Interviewer: The target is arf-GAP with SH3 domain, ANK repeat and PH domain-containing protein 2-like, from Perciformes, possibly just one domain of it: RKCQDPPELHGSVSASSPHAEKAYPKQRPKRVKAIYNCVADNPDELTFSEGEVIVVDGEEDQEWWLGHIEGDPMRRGAFPVTFVHFIAD

The starting design is a 90-residue minibinder: MDSDIEKKIRRYKGRAAQMLGIFEKFIEEHGGDDDDDDEDEYKEIAEKFKDLLKKLENPDDIDEDDLEEIIEEVRELEKDVLDKIRKAKK

Structure prediction before any mutation:
């Protein structure tokens, strides 16, 4: 039992820094750009103006997605998909 | 139960109102010139949105079946509006 697996502690600190696994998939969130102004009508909806970029956080259904304004995560909510366009990466 | 329907009614009322405002601005910017036979169609689409907004102003009178019909009409009109705007912006 040796050198193979250092259960022995090596590094009390290693865990915190390391980069452990780069195996995590790099999730690049989808980003859409508002092509029309939209004003929220319910508290769970997002208000945005034409030209703002919305980072997609999920989907409620095929016509309503969930997201937040890029750079302003407190502005978040549901928005209609027809008012945005995917940003090509 | 009723609040779920009311939430959807407000959602689609706002969506239709915003699309109507976008389309009315488009008509003002393009319809003043003149143009093809599509101008009468633009005005009819705007009237249909206004009729849908009138229906949505009375959420207490809308049940689930009515709401499904209104949603489908909003969806179709949105497709028409977006198609008209894209064609005009070529």
């Amino acid at each position: 039992r040796k050198c193979q697996d250092p259960p022995e502690l090596h590094g009390s600190v290693s865990a915190s820094s390391p980069h452990a696994e780069k195996a995590y998939p790099k999730q690049r969130p989808k980003r859409v750009k508002a092509i029309y102004n939209c004003v929220a009508d319910n508290p769970d909806e997002l208000t945005f103006s034409e030209g703002e970029v919305i980072v997609v956080d999920g989907e409620e259904d095929q016509e309503w997605w969930l997201g937040h304004i890029e750079g302003d995560p407190m502005r978040r909510g549901a928005f209609p998909v027809t008012f945005v366009h995917f940003i090509a990466d | 139960m009723d609040s779920d329907i009311e939430k959807k009614i407000r959602r689609y009322k706002g969506r239709a109102a915003q699309m109507l405002g976008i389309f009315e601005k488009f008509i003002e910017e393009h319809g003043g010139d003149d143009d093809d036979d599509d101008e009468d169609e633009y005005k009819e689409i705007a009237e249909k949105f206004k009729d849908l907004l009138k229906k949505l102003e009375n959420p207490d009178d809308i049940d689930e079946d009515d709401l499904e019909e209104i949603i489908e009409e909003v969806r179709e009109l949105e497709k028409d509006v977006l198609d008209k705007i894209r064609k005009a912006k070529k």

What is the site like?

Designer: It has an acidic patch, including Asp44, Glu45, Glu60 and Glu63, beside a nonpolar surface formed by Tyr36, Trp64, Pro80 and Phe83. The binder meets it with helices 1 and 3. Every structure and binding outcome here comes from computation, with no experiment behind it.

Interviewer: Binder Glu78, in helix 3, hydrogen-bonds to target Thr82. Does E78D increase binding, decrease it or leave it unchanged?

Designer: Predicted binding increases. Aspartate keeps the hydrogen bond and also packs against Thr82, so the shorter side chain probably fits more snugly. This mutant becomes the parent sequence, the one later edits build on.

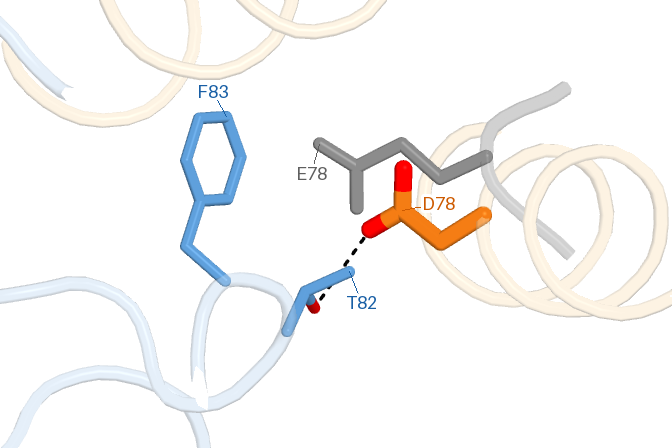
E78D near Thr82 and Phe83, with the old side chain gray, the new one orange and target residues blue. Each close-up shows one of several predicted models, with close polar atoms joined by dashes; the text goes by what most predictions agree on, which may be fewer bonds.

Interviewer: Binder Arg11, in helix 1, forms salt bridges with target Asp44, Glu45 and Glu60 and lies against Trp64. Imagine R11Y. How does affinity compare?

Designer: It is predicted to be lower. The binder docks differently, with tyrosine only grazing target Ile35, Tyr36 and His85. A neutral ring presumably cannot hold that acidic cluster, so Arg11 stays.

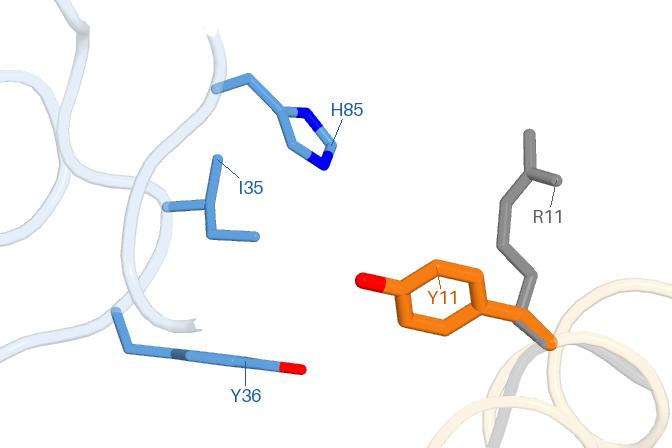
R11Y with the old binder laid onto the new pose, near target Ile35, Tyr36 and His85.

Interviewer: Lys90, at the binder's tail, has no lasting target contact. Does K90Q bind more tightly?

Designer: No, about as tightly in the model. Glutamine makes no contact either, and the edit is left out.

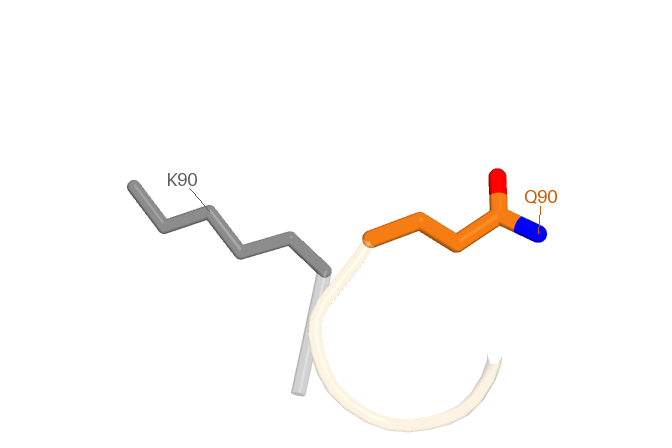
K90Q with the old binder laid onto the new pose and no target residue close enough to draw.

Interviewer: Binder Lys8 brushes target Asp61, Arg11 holds the acidic cluster, and Leu82 rests on target Tyr36 and Thr82. With K8R/R11I/L82K, is the complex more or less stable?

Designer: Far less stable, by prediction, and no reliable pose emerges. Losing Arg11's charge is a plausible cause, but the three edits cannot be separated. All are dropped.

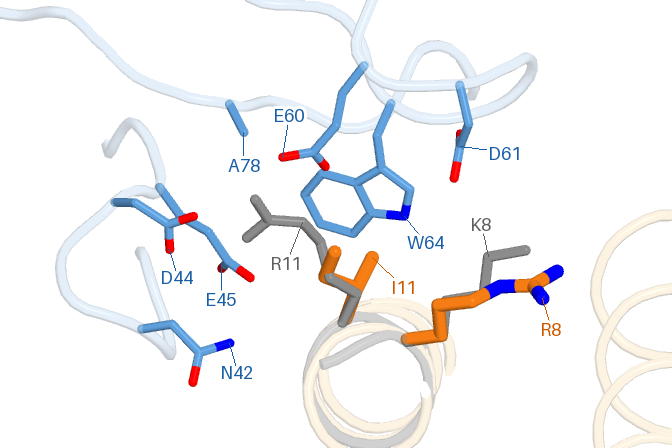
R11I and K8R laid onto the earlier pose, near target Asp44, Glu45, Glu60, Asp61 and Trp64.

Interviewer: R11K/Y12M changes that same arginine and binder Tyr12, which lies against target Glu63 and Trp64. What does it do to affinity?

Designer: It sharply lowers predicted affinity, again leaving the pose uncertain, and is discarded. Lysine keeps the charge but lacks arginine's broad, flat tip, which can engage several carboxylates. That may matter, though Y12M could contribute.

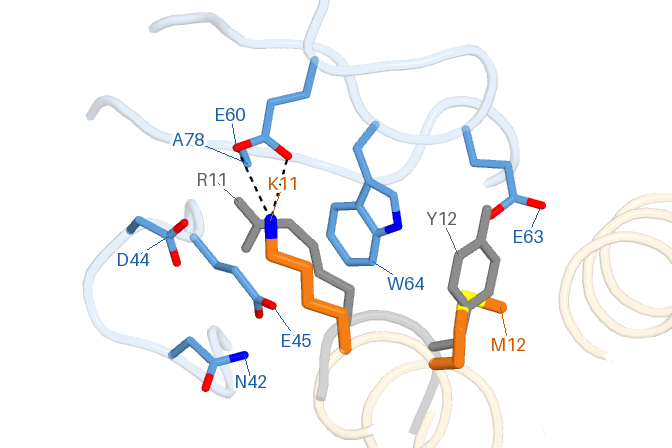
R11K and Y12M near target Asp44, Glu45, Glu60, Glu63 and Trp64.

Interviewer: Binder Asp78 packs and hydrogen-bonds with target Thr82. How would you classify the effect of D78Y?

Designer: Computed binding decreases. Tyrosine still touches Thr82 but loses the hydrogen bond, and another, from binder Gln18 to target Asp41, disappears. The spot seems to suit a small acceptor, so Asp78 remains.

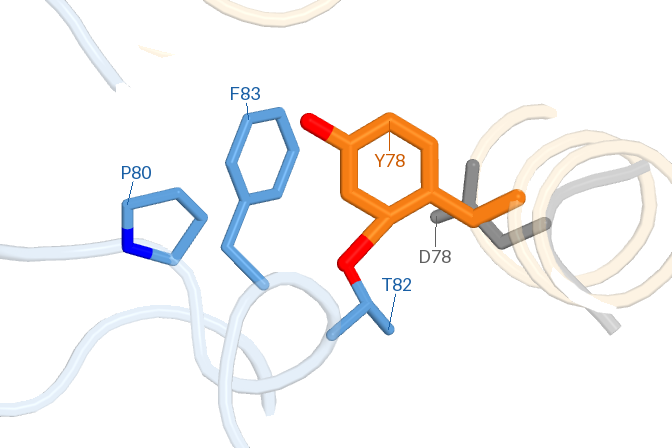
D78Y near target Pro80, Thr82 and Phe83.

Interviewer: Binder Arg15 pairs with target Glu63, lies on Trp64 and Pro80, and hydrogen-bonds to Thr82. Asp51, in helix 2, is off the interface. How would R15H/D51A compare?

Designer: Modelled affinity is higher, and both edits carry forward. Histidine packs on target Trp64, Pro80 and Phe83, while Ala51 makes no contact. A compact ring may suit this nonpolar surface enough to offset lost contacts, including the Glu63 salt bridge, but neither edit is tested alone.

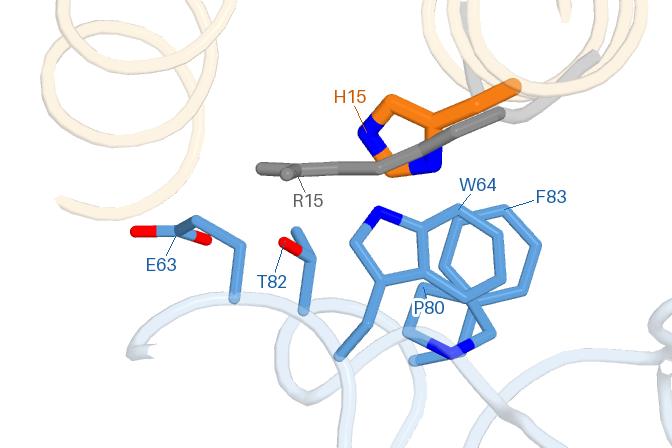
R15H near target Glu63, Trp64, Pro80, Thr82 and Phe83.

Interviewer: Lys54, also in binder helix 2, makes no stable target contact. Is K54A a tighter binder?

Designer: No, the prediction is about level. Alanine is also off the interface, and the parent sequence stands.

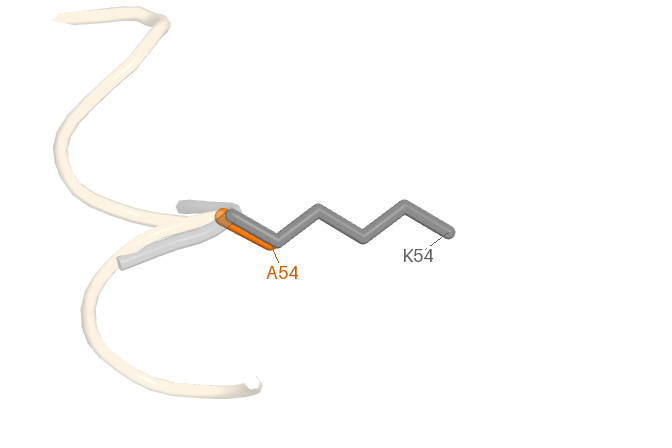
K54A, with no target residue close enough to draw.

Interviewer: Binder Gly14 skims target Asp41, and Ala17 makes no contact. Gln18 hydrogen-bonds to the target's Val39 backbone and touches Phe83, while Leu82 touches target Thr82. Would G14S/A17K/Q18N/L82Y make the complex more or less stable?

Designer: More stable, the model says, and all four are kept. Ser14 packs on target Asp41 and hydrogen-bonds to Glu45, while Lys17 forms a salt bridge with Asp41. Asn18 keeps glutamine's contacts and adds target Cys38, and Tyr82 reaches target Ile35 and His85. Some neighbouring contacts come and go. Better pairing with the acidic loop probably helps, though this mutant cannot apportion credit.

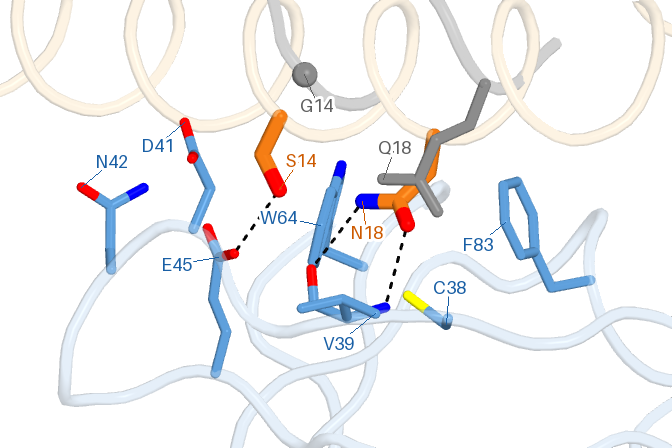
Q18N and G14S near target Cys38, Val39, Asp41, Glu45 and Phe83.

Interviewer: Ser3, early in binder helix 1, does not engage the target. Tell me what S3A does to affinity.

Designer: It leaves predicted affinity roughly unchanged. Alanine adds no contact and is not adopted.

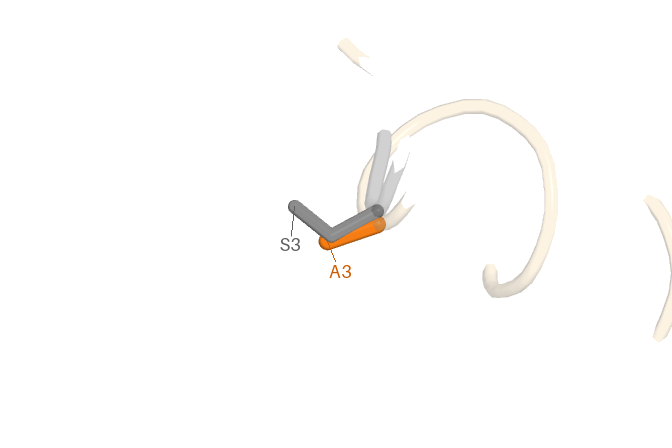
S3A, with no target residue close enough to draw.

Interviewer: Binder Asn18 sits against target Cys38 and Phe83 and bonds to the Val39 backbone. With N18Q, is binding increased, decreased or unchanged?

Designer: Greatly decreased, in the prediction. Glutamine retains the Val39 bond and Phe83 contact but loses Cys38, while binder Ser14 gains a hydrogen bond to target Asp41. Those small shifts hardly explain the size of the drop. Perhaps the extra methylene spoils a close fit. Asn18 stays.

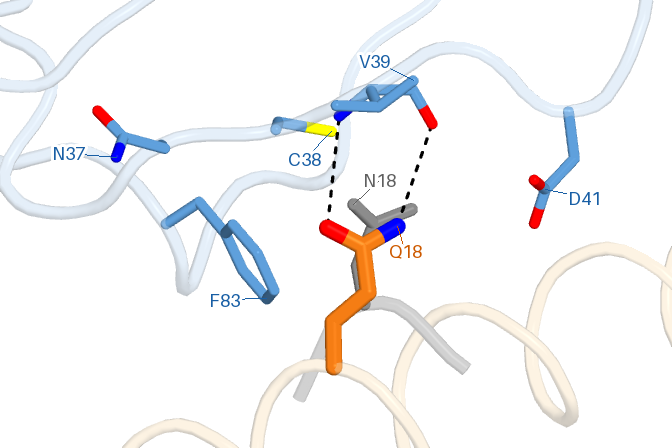
N18Q near target Cys38, Val39, Asp41 and Phe83.

Interviewer: Binder Ile22 lies on target Tyr36 and Phe83, whereas Glu6 and the loop residue Gly32 make no contact. Picture E6L/I22V/G32K. How does its affinity compare?

Designer: It is computed to be higher, making this the new parent sequence. Val22 touches only Tyr36, and Leu6 and Lys32 stay off the interface, so contacts do not explain the gain. The added net positive charge might suit an acidic site.

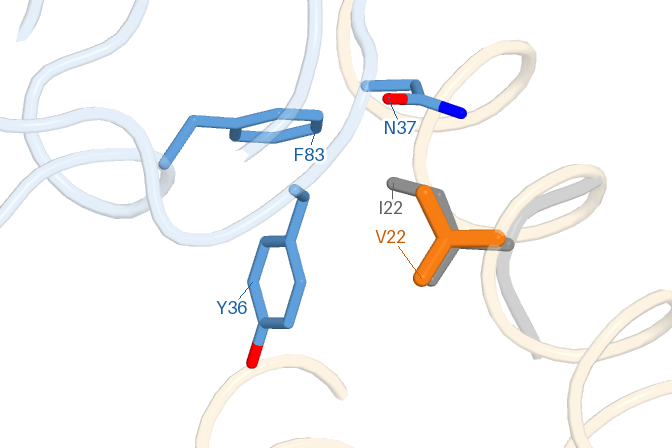
I22V near target Tyr36, Asn37 and Phe83.

Interviewer: Binder Lys13 grazes target Asp41, Lys17 pairs with it, Arg75 pairs with target Glu63, and Asp78 bonds to target Thr82. Does K13I/K17E/R75L/D78S bind more tightly?

Designer: No, it is predicted to bind much less tightly and is set aside. Ile13 still grazes Asp41, but Glu17 puts a like charge beside it. Leu75 and Ser78 merely pack against their partners. Repulsion and the loss of two salt bridges and a hydrogen bond probably outweigh a few gains elsewhere.

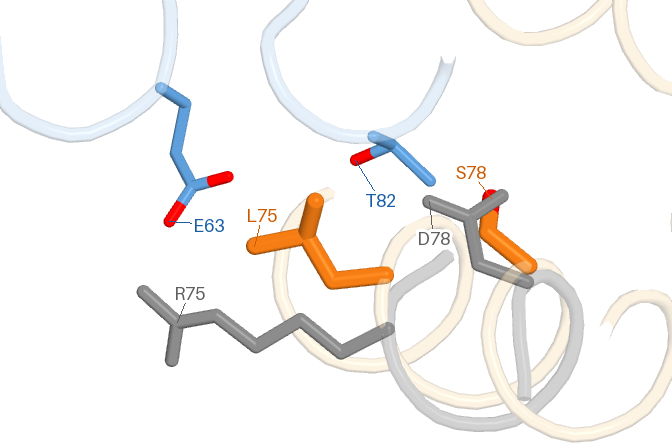
R75L and D78S near target Glu63 and Thr82.

Interviewer: Binder Tyr12 now hydrogen-bonds to target Glu63. Would Y12N leave the complex more or less stable?

Designer: More stable, as modelled, and the edit is kept. Asparagine makes no lasting target contact, so the reason is unclear. The tyrosine's hydrogen bond appears dispensable.

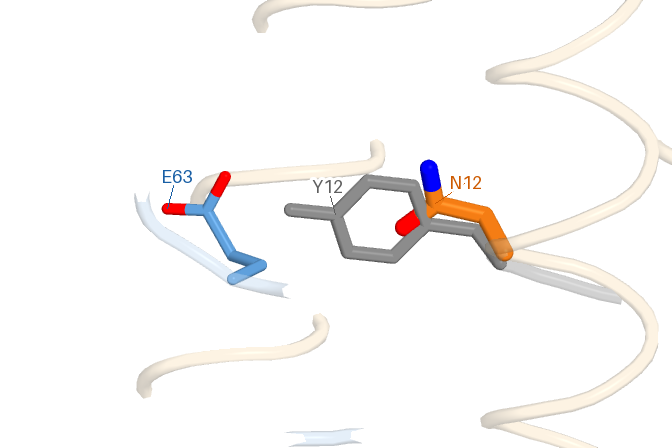
Y12N near target Glu63.

Interviewer: Lys79, in binder helix 3, has no regular partner on the target. What does K79A do to affinity?

Designer: Predicted affinity barely moves. Alanine finds no partner either, so Lys79 remains.

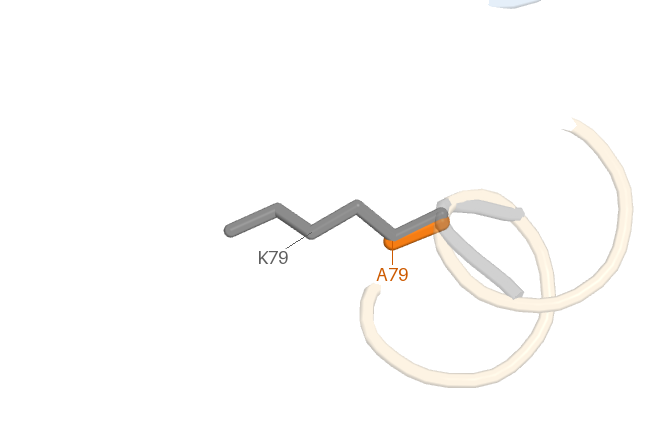
K79A, with no target residue close enough to draw.

Interviewer: Binder Phe23, Lys43, Asp66 and Glu68, spread over the three helices, all lack steady target contacts. Classify the effect of F23I/K43A/D66K/E68A.

Designer: Predicted binding decreases, and the edits are dropped. None of the replacements engages the target, yet binder His15 loses a hydrogen bond it has in the parent sequence to target Thr82, and Arg10 gains packing on target Asn42. The helices may shift slightly. Extra positive charge alone does not seem to guarantee a gain.

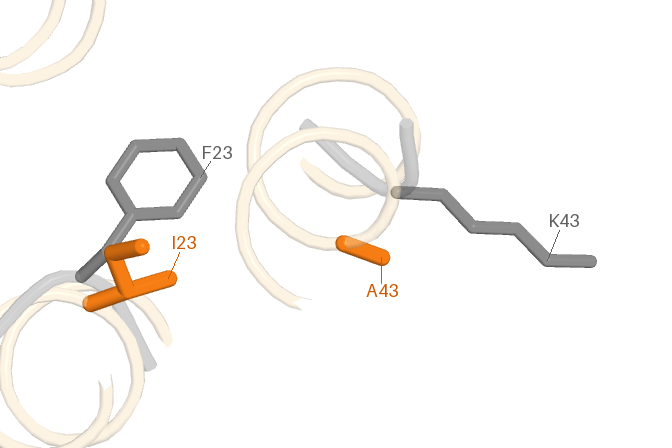
F23I and K43A, with no target residue close enough to draw.

Interviewer: Which design comes out best overall?

Designer: The Y12N mutant, carrying E6L/Y12N/G14S/R15H/A17K/Q18N/I22V/G32K/D51A/E78D/L82Y relative to the start. Its predicted binding is far better, with a confidently modelled interface. Its sequence is: MDSDILKKIRRNKSHAKNMLGVFEKFIEEHGKDDDDDDEDEYKEIAEKFKALLKKLENPDDIDEDDLEEIIEEVRELDKDVYDKIRKAKK

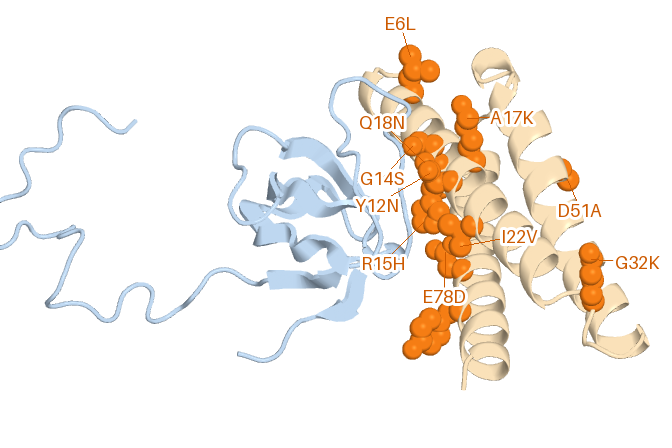
The final complex, with the target pale blue, the binder pale orange and side chains that differ from the start as orange spheres.

Interviewer: What does this target want from a binder?

Designer: The predictions favor positive side chains facing its acids. Binder Arg11 meets target Asp44, Glu45 and Glu60, and every mutant replacing it fares worse. Lys7, Lys17 and Arg75 pair with target Glu60, Asp41 and Glu63, respectively.

They also favor short polar residues where the fit is close: Asn18 at the target's Val39 backbone and Asp78 at target Thr82, both supported by single edits, and less certainly Ser14 at target Glu45. Binder His15, Met19, Val22 and Tyr82 supply rings and nonpolar bulk against target Pro80, Phe83, Tyr36, Ile35 and His85. At binder position 12, asparagine is preferred to tyrosine.

The predictions argue against replacing Arg11, lengthening binder residues 18 or 78, and probably placing an acid beside target Asp41. Single edits away from the interface change little, but several together can shift predicted binding either way.